# Side-chain replacements in a nanobody designed against ribonuclease P protein

The target is the ribonuclease P protein component from Thermotogota.

Target sequence: MKRFSLSKNERLRLTKDFERVFREGKMLQNEFFTVIFAKNNLGYSRLGIIVKKKFGKAHDRNKVKRWIREIFRHHKVNFKEGYDVLVIPRKTLSVEFHNVDFHRIKDSLIPLFEEMEKS

Starting nanobody, numbered sequentially along the chain: EVQLLESGGGEVQPGGSLRLSCAASGFTFDDYRISWYRQAPGKQREWVSTILDDDIYTYAESVKGRFTISRDNAKNTLYLQMSSLRAEDTAVYYCARMKERKNGNIVYFNLDVWGQGTLVTVKP

Here is the predicted structure of the unmutated complex.
């Protein structure tokens, strides 16, 4: 349980940390997601999620956030470095959201995390 | 040949407004991400605002609600509408382009071209 949890300190919440990721970060993008990331010196990774209101209704926005958190929680054990990671669902995902399941989302997002780790 | 040219800077009283422009040339504007940054004297350059997709507008917390980023693809121009200006907004404002590189299904974006900047001074 604790191995795959996402504690409060693992959430990218402070305004300064968001701005640092935009200032220093590299950007990766595929069909469904944009990932902006920067190394940190914390010894663990943090996750921020931006979902625009136009993505969908509150239920859909909360659902995609829950799925992104779930995917991050299970993949973070593979990170060798601490990263601050900002995940942003794209319009293409919002259009398809009712036609995709968790596995499709995971298969889209994991390759971006793996590419981040190669940097 | 690839150029970003900022304009619209100047002196303004506190509470005033300015609109900055970033004119792009030498590349296909629609294909690139362009962002606003600023640097105050003696300080580290900081991020101000980015359009990530046409529908996603992001801002530094210090400028939210006061600054509006926009783009006009027909004019190859990025804008920053600044209102309710404060002394701490005094800085040289830069636009910067992100170079796109594809590797399989993943697109990478890295900053590669900066404009020369336009000075904004908010008088005390």

All structures and effects on binding are computed from a model of the interface rather than measured.

## CDR2 and the CDR3 strand

If the starting binder is given L52F+N105G+Y108V, it is predicted to bind the target worse. Binder Val108 keeps its contact with target Leu28 but loses the tyrosine's packing and hydrogen bond with Glu115, which now bonds to binder Asn103. Binder Phe52 meets target Phe22, Met27 and Ile36 as leucine does, and Gly105 stays at the binder's fringe. The starting design remains the current lead.

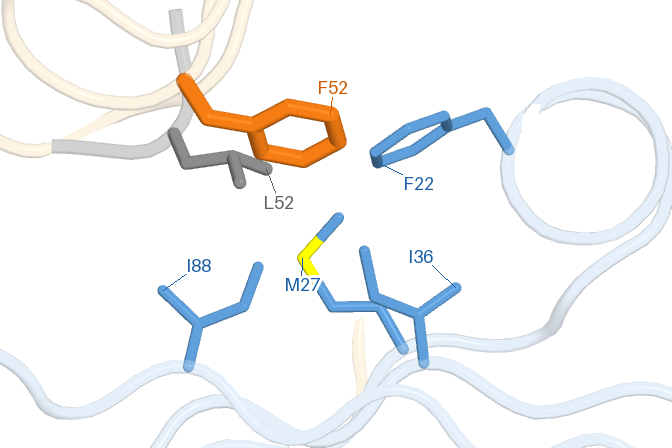
L52F beside target Phe22, Met27 and Ile36, with the old side chain gray, the new one orange and target residues blue. Only one of the repeated predictions is pictured each time, with dashes for its possible hydrogen bonds; the text follows the consensus of the predictions, so the two can differ.

The T58W+I106F+F109I variant is expected to bind far less strongly. Binder Trp58 reaches target Phe18 as well as Phe22, but CDR3 loses ground: Phe106 gives up target Leu28 and Glu115, and binder Ile109 no longer rests against target Gln29. These losses may outweigh the tryptophan's added reach.

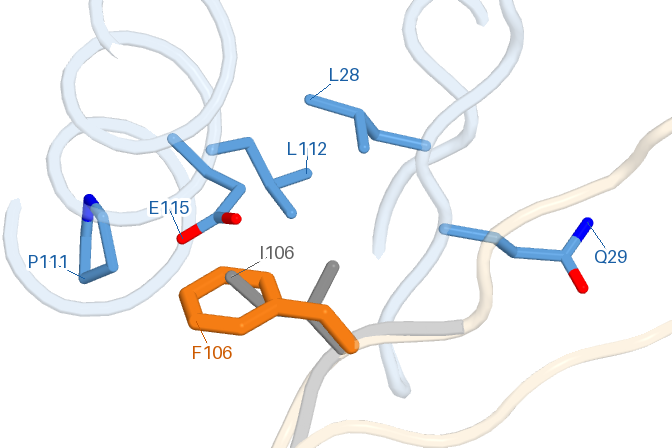
I106F with target Leu28, Pro111, Leu112 and Glu115.

Built from the current lead, Y108K+F109V+N110Q is predicted to be neither stronger nor weaker, and is not kept. Binder Lys108 still lies against target Leu28 and forms a salt bridge with Glu115, plausibly standing in for the tyrosine's hydrogen bond. Binder Val109 loses target Gln29 but preserves the backbone hydrogen bond with Met27, while binder Gln110 only grazes the target.

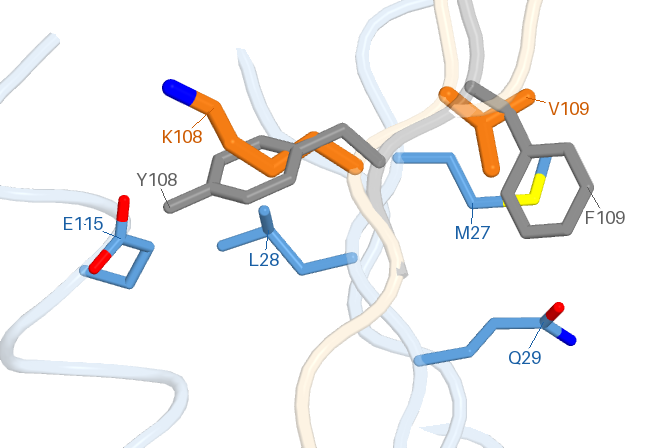
Y108K and F109V with target Met27, Leu28, Gln29 and Glu115.

Given T58S+I106F+F109M, the nanobody is predicted to bind much worse. Its pose shifts, and binder Asp53 trades its salt bridge with target Arg90 for one with Lys52. Binder Met109 lacks the backbone bond to target Met27, and binder Phe106 again misses target Leu28, although binder Ser58 still touches target Phe22. Both large drops so far include I106F, but both also alter binder positions 58 and 109.

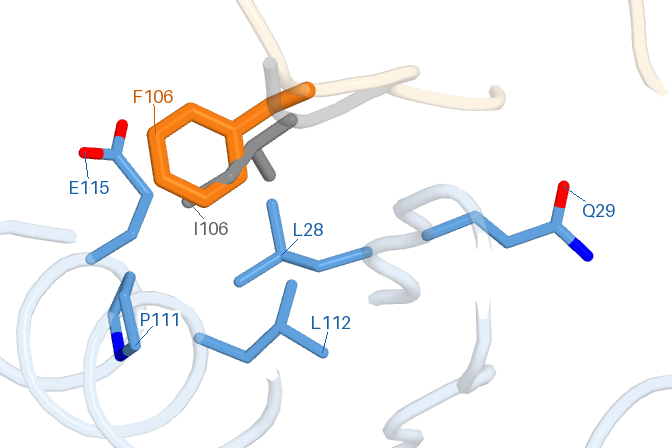
I106F among target Leu28, Gln29, Pro111, Leu112 and Glu115.

## Around target Met27 and Gln29

The M98Y+N103R+N105G variant is expected to bind more strongly, and it becomes the current lead. Binder Tyr98 lies against target Met27, as the methionine does. Elsewhere in CDR3, Arg103 makes no lasting contact and Gly105 only brushes target Gln29 and Asn30. An aromatic ring may cover the target methionine better, but the contacts alone do not explain the gain.

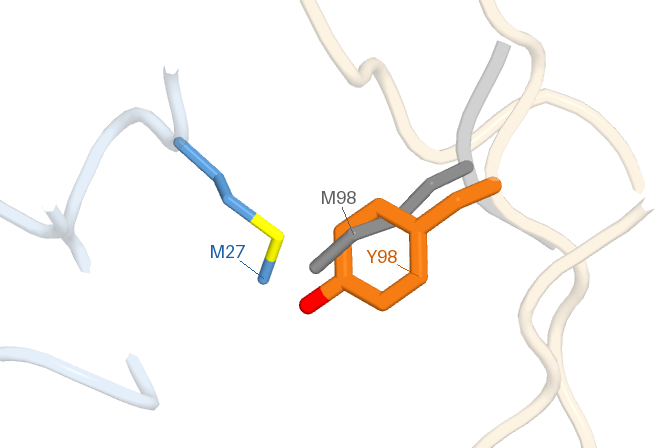
M98Y beside target Met27.

Made from this new lead, L52F+K102R+F109A is the weaker binder in the prediction. Binder Phe52 adds target Thr34 to the leucine's contacts with Phe22, Met27, Ile36 and Ile88. In CDR3, Arg102 stays clear of the target, and Ala109 keeps its backbone bond to target Met27 but loses Gln29. Binder Glu46 also comes near target Glu19, a possible source of repulsion.

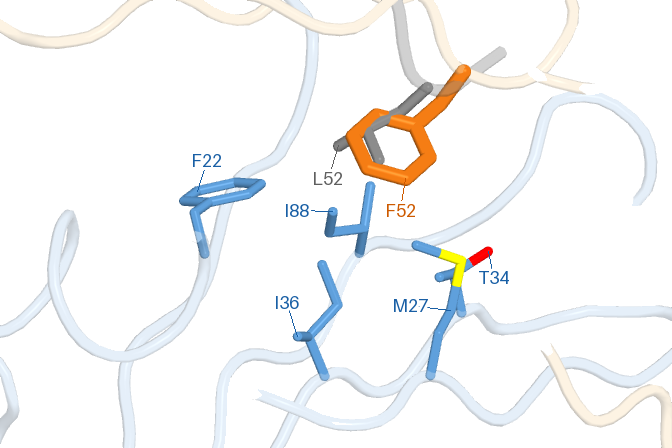
L52F with target Phe22, Met27, Thr34, Ile36 and Ile88.

## The basic patch at target Lys52 and its neighbors

With R33S+I56D+F109A, the binder is predicted to hold the target less well. Binder Asp56 and Asp54 gain salt bridges with target Lys54 and Arg90, respectively. However, target Gln29 loses both the hydrogen bond from binder Arg33 in CDR1 and the packing from binder Phe109, which may offset the better charge pairing.

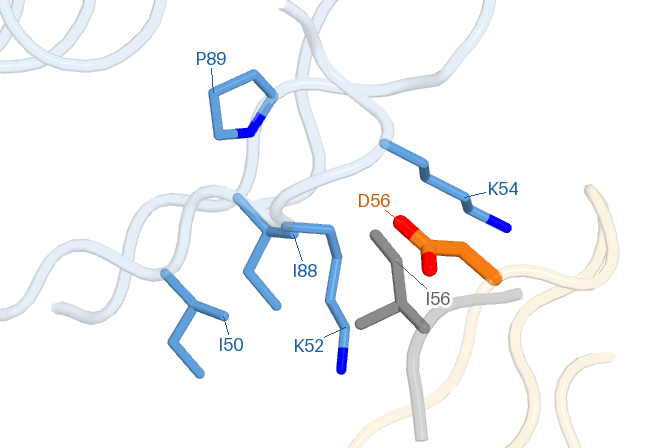
I56D with target Ile50, Lys52, Lys54 and Ile88.

The I56D+Y57P+F109A variant is expected to bind about as strongly as the current lead, which stays in place. Target Lys52 gains a salt bridge from binder Asp56 and a hydrogen bond with the backbone of binder Pro57. Binder Ala109 again gives up target Gln29, but here binder Arg33 keeps its hydrogen bond to that residue. Either difference could explain why this step fares better than the previous one.

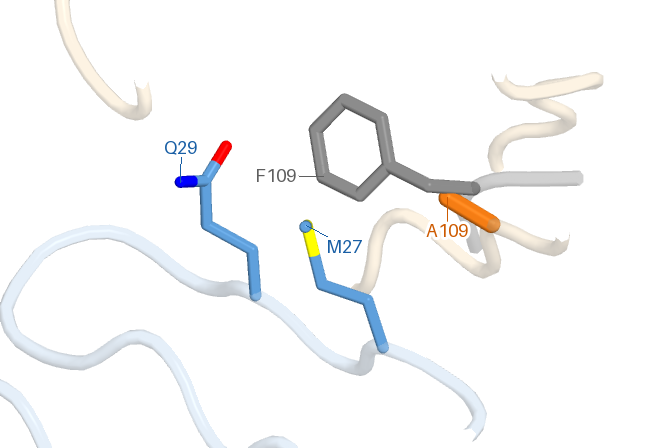
F109A beside target Met27 and Gln29.

The R33S+L52F+I56D variant, derived from the same lead, is predicted to be by far the weaker binder. Binder Ser33 has no stable partner, and binder Phe52 touches target Met27 and Thr34 but leaves Phe22, Ile36 and Ile88. The backbone of binder Glu61 also loses its hydrogen bond to target Glu19. A salt bridge between binder Asp56 and target Lys52 apparently cannot compensate.

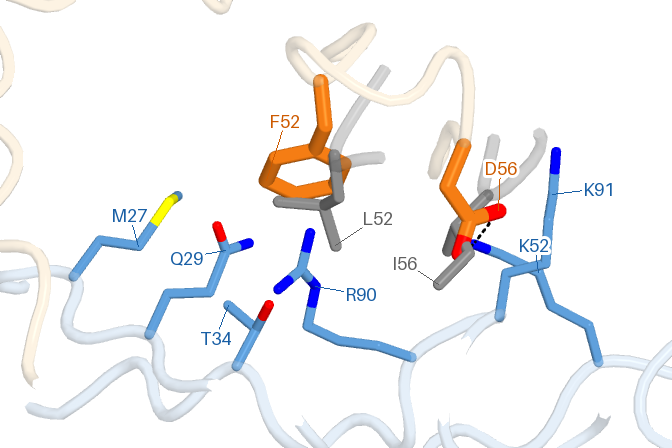
L52F and I56D, with the old binder laid onto the new pose, near target Met27, Thr34 and Lys52.

If the binder receives R33N+K102Y+F109S, it is expected to bind far worse. Binder Asn33 retains the hydrogen bond to target Gln29, and binder Tyr102 stays off the interface. Binder Ser109 keeps its backbone bond but loses target Gln29, while framework Gln44 parts from target Arg23. These modest changes do not account for so large a drop.

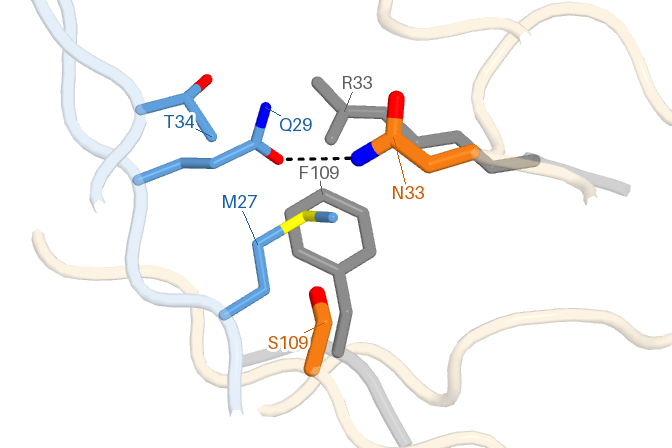
F109S and R33N with target Met27, Gln29 and Thr34.

The L52T+I56D+F109V variant is predicted to bind much less strongly. Binder Asp56 pairs with target Lys52 and Lys54, and binder Val109 preserves the phenylalanine's contacts. The smaller, more polar Thr52 of the binder, however, no longer engages target Phe22, Met27, Ile36 or Ile88. Since the other two replacements each appear in a neutral step, this lost hydrophobic packing is the likeliest cause.

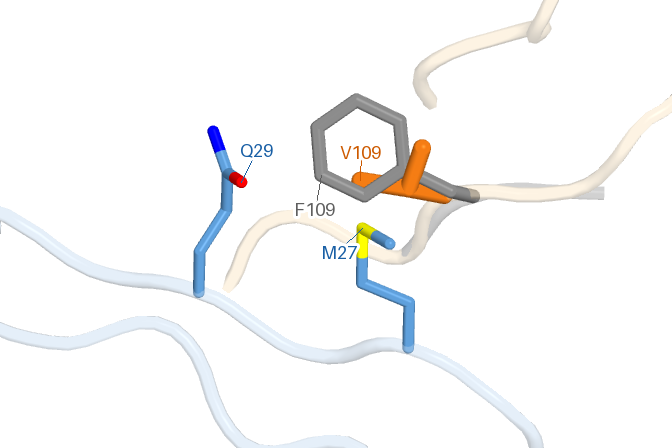
F109V beside target Met27 and Gln29.

## CDR2 against target Phe22 and Arg90

Built on the current lead, D55W+T58V+V107N is computed to be the weaker binder. Binder Trp55 spreads over target Lys52, Lys54, Phe55, Arg90 and Lys91, but forfeits the aspartate's salt bridge with Lys52. Binder Val58 and Asn107 keep their predecessors' contacts. On this basic surface, a complementary charge may be worth more than broad coverage.

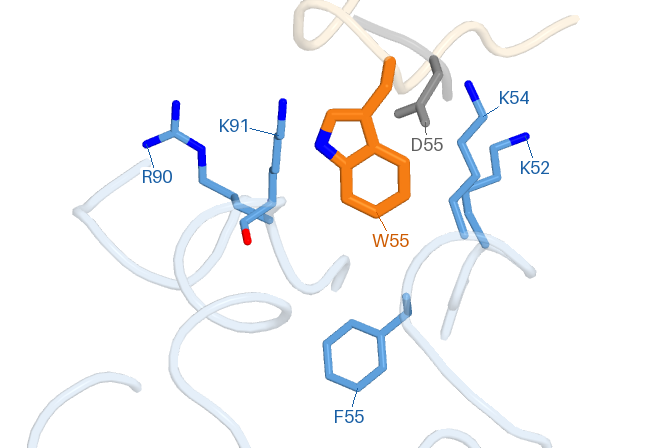
D55W with target Lys52, Lys54, Phe55, Arg90 and Lys91.

Given I56D+T58F+F109A, the nanobody is predicted to bind better, and all three replacements carry forward into the current lead. Binder Phe58 extends beyond target Phe22 to Ile50 and Ile88, while binder Asp56 forms salt bridges with target Lys52 and Lys54. Binder Ala109 holds the backbone bond to target Met27, and binder Asp53 gains a hydrogen bond to target Gln29.

Earlier steps containing I56D+F109A bring no gain, which points toward T58F without isolating it. Phenylalanine seems to suit this hydrophobic patch, since serine, valine and even the larger tryptophan all miss target Ile50 and Ile88.

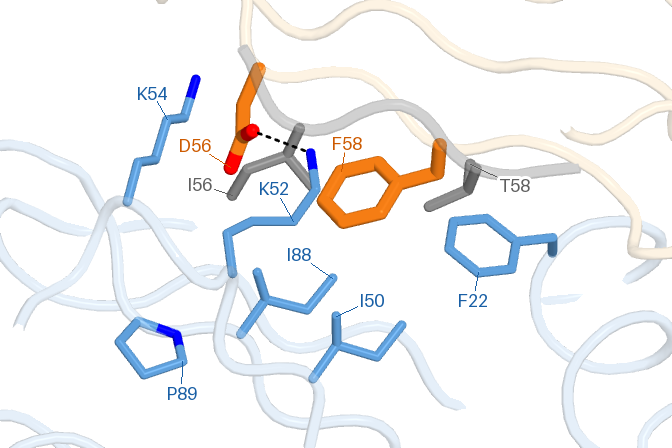
T58F and I56D with target Phe22, Ile50, Lys52, Lys54 and Ile88.

The D53L+D54Q+N110L variant is computed to bind less strongly. Removing both binder carboxylates eliminates their salt bridges with target Arg90, along with a hydrogen bond to Gln29. Binder Gln54 bonds to the backbone of target Lys91 and binder Leu110 meets target Lys26, seemingly a poor exchange. Binder Asp56 and Tyr108 also lose their polar links to target Lys52 and Glu115, respectively.

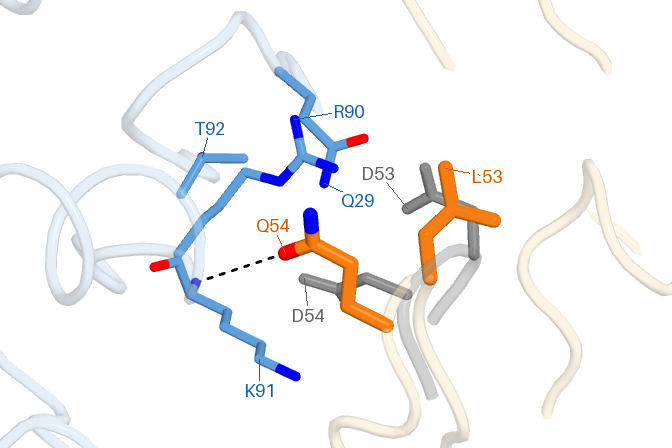
D54Q and D53L with target Gln29, Arg90 and Lys91.

## CDR1, CDR3 and the target's strand and helix

Made from the current lead, R33S+K102R+Y108V is expected to be neither stronger nor weaker, and is set aside. Binder Ser33 loses target Gln29, and binder Val108 touches target Leu28 and Glu115 without a hydrogen bond. Binder Arg102 remains unengaged, while binder Asp54 swaps its bridge with target Arg90 for a backbone bond to Lys91. New packing, by binder Thr50 on target Phe22 and binder Arg103 on target Glu115, may balance the losses.

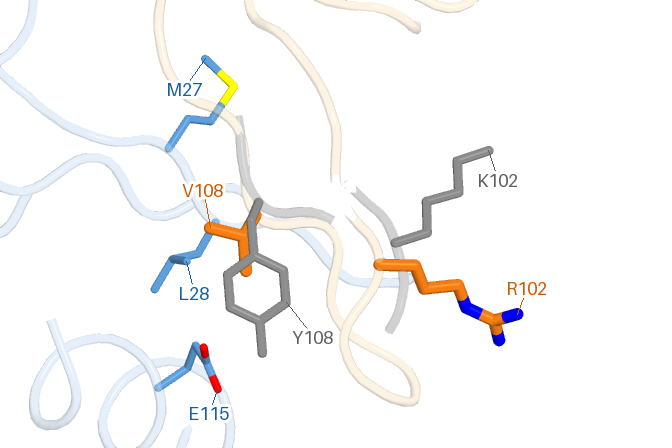
Y108V and K102R with target Met27, Leu28 and Glu115.

With R33H+D54Q+L111E, the nanobody is predicted to bind worse. Binder His33 keeps target Met27 but loses Gln29, and binder Glu111 only skims target Arg23. Binder Gln54 again exchanges target Arg90 for the Lys91 backbone. The preceding step tolerates similar losses, so the difference may lie with binder Asp56 and Ile106, which here lose a salt bridge to target Lys52 and packing with target Pro111, respectively.

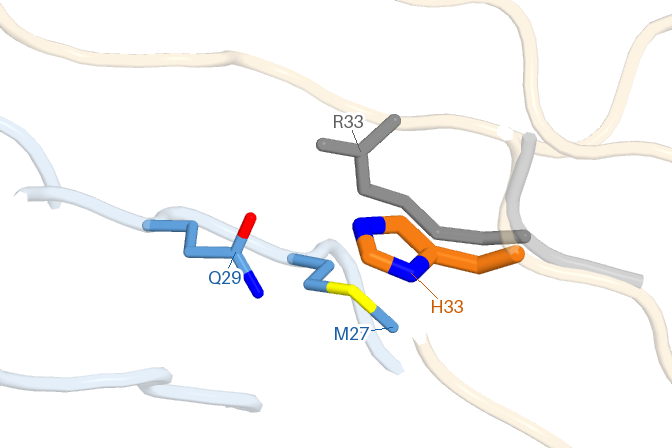
R33H beside target Met27 and Gln29.

The D31S+I34M+Y98W variant is expected to bind more strongly and takes over as the current lead. Binder Trp98 covers target Gly25 and Lys26 as well as Met27, and binder Thr50 meets target Phe22, although binder Arg33 loses some packing. Ser31 and Met34 in CDR1 make no lasting contact. The broader ring is therefore the most direct explanation, though indirect effects from CDR1 remain possible.

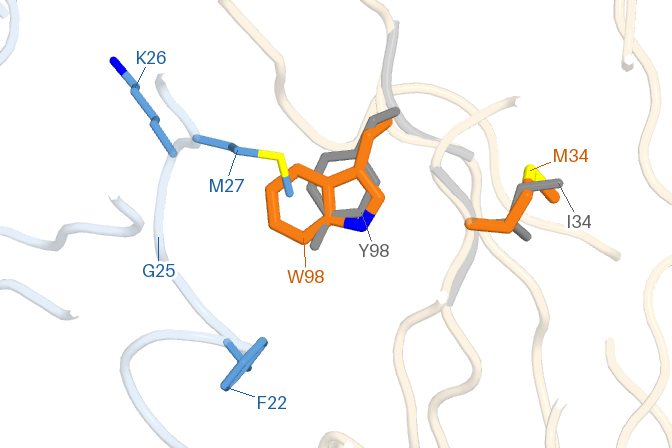
Y98W and I34M with target Phe22, Gly25, Lys26 and Met27.

Built from that lead, L52Q+D54Y+I106W is predicted to be much the weaker binder. Binder Gln52 withdraws from target Met27 and Thr34, and binder Tyr54 loses the salt bridge to target Arg90 and the backbone bond to Lys91. Binder Trp106 adds contacts with target Asn30 and Glu115, but these apparently do not make up for the losses in CDR2.

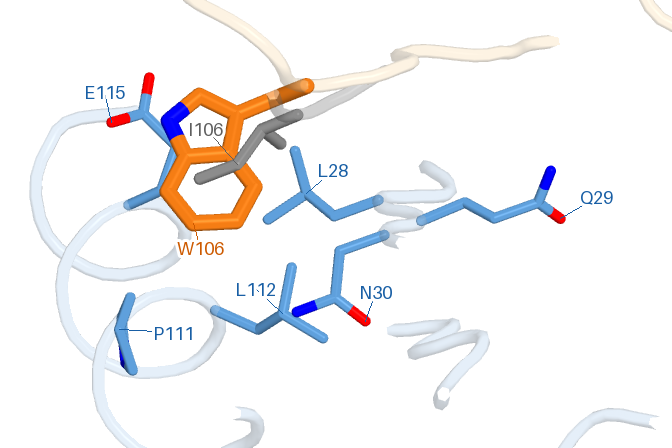
I106W with target Asn30, Pro111, Leu112 and Glu115.

## The whole interface

The best design overall carries D31S+I34M+I56D+T58F+M98W+N103R+N105G+F109A. It is predicted to bind far better than the starting nanobody, and its interface is modelled with confidence.

Final sequence: EVQLLESGGGEVQPGGSLRLSCAASGFTFDSYRMSWYRQAPGKQREWVSTILDDDDYFYAESVKGRFTISRDNAKNTLYLQMSSLRAEDTAVYYCARWKERKRGGIVYANLDVWGQGTLVTVKP

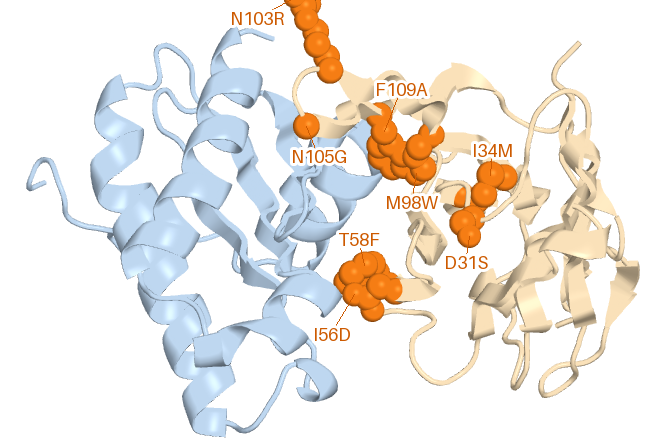
The final complex, with the target pale blue, the binder pale orange and side chains that differ from the start as orange spheres.

The predictions favor well-fitted hydrophobic side chains on the binder: Phe58 against target Phe22, Ile50 and Ile88; Trp98 across target Gly25 to Met27; Leu52 by target Met27 and Thr34; and Ile106 on target Pro111 and Leu112. They also favor an acidic CDR2, whose Asp53 and Asp54 face target Arg90 and whose Asp56 faces target Lys52. Framework Gln44, Trp47 and Glu61 hold the target helix spanning Thr15 to Arg23.

Binder positions 107 and 109 pair through their backbones with target Gln29 and Met27, and alanine can suffice at 109. Binder positions 33 and 108 accept other side chains in some combinations.

Because the replacements come in groups, what to avoid is an inference. Every variant that replaces binder Leu52, puts an aromatic ring at position 106, or removes an aspartate from positions 53 to 55 is predicted to bind worse. The predictions favor added bulk where it extends packing while preserving the backbone pairing and the charge match of CDR2.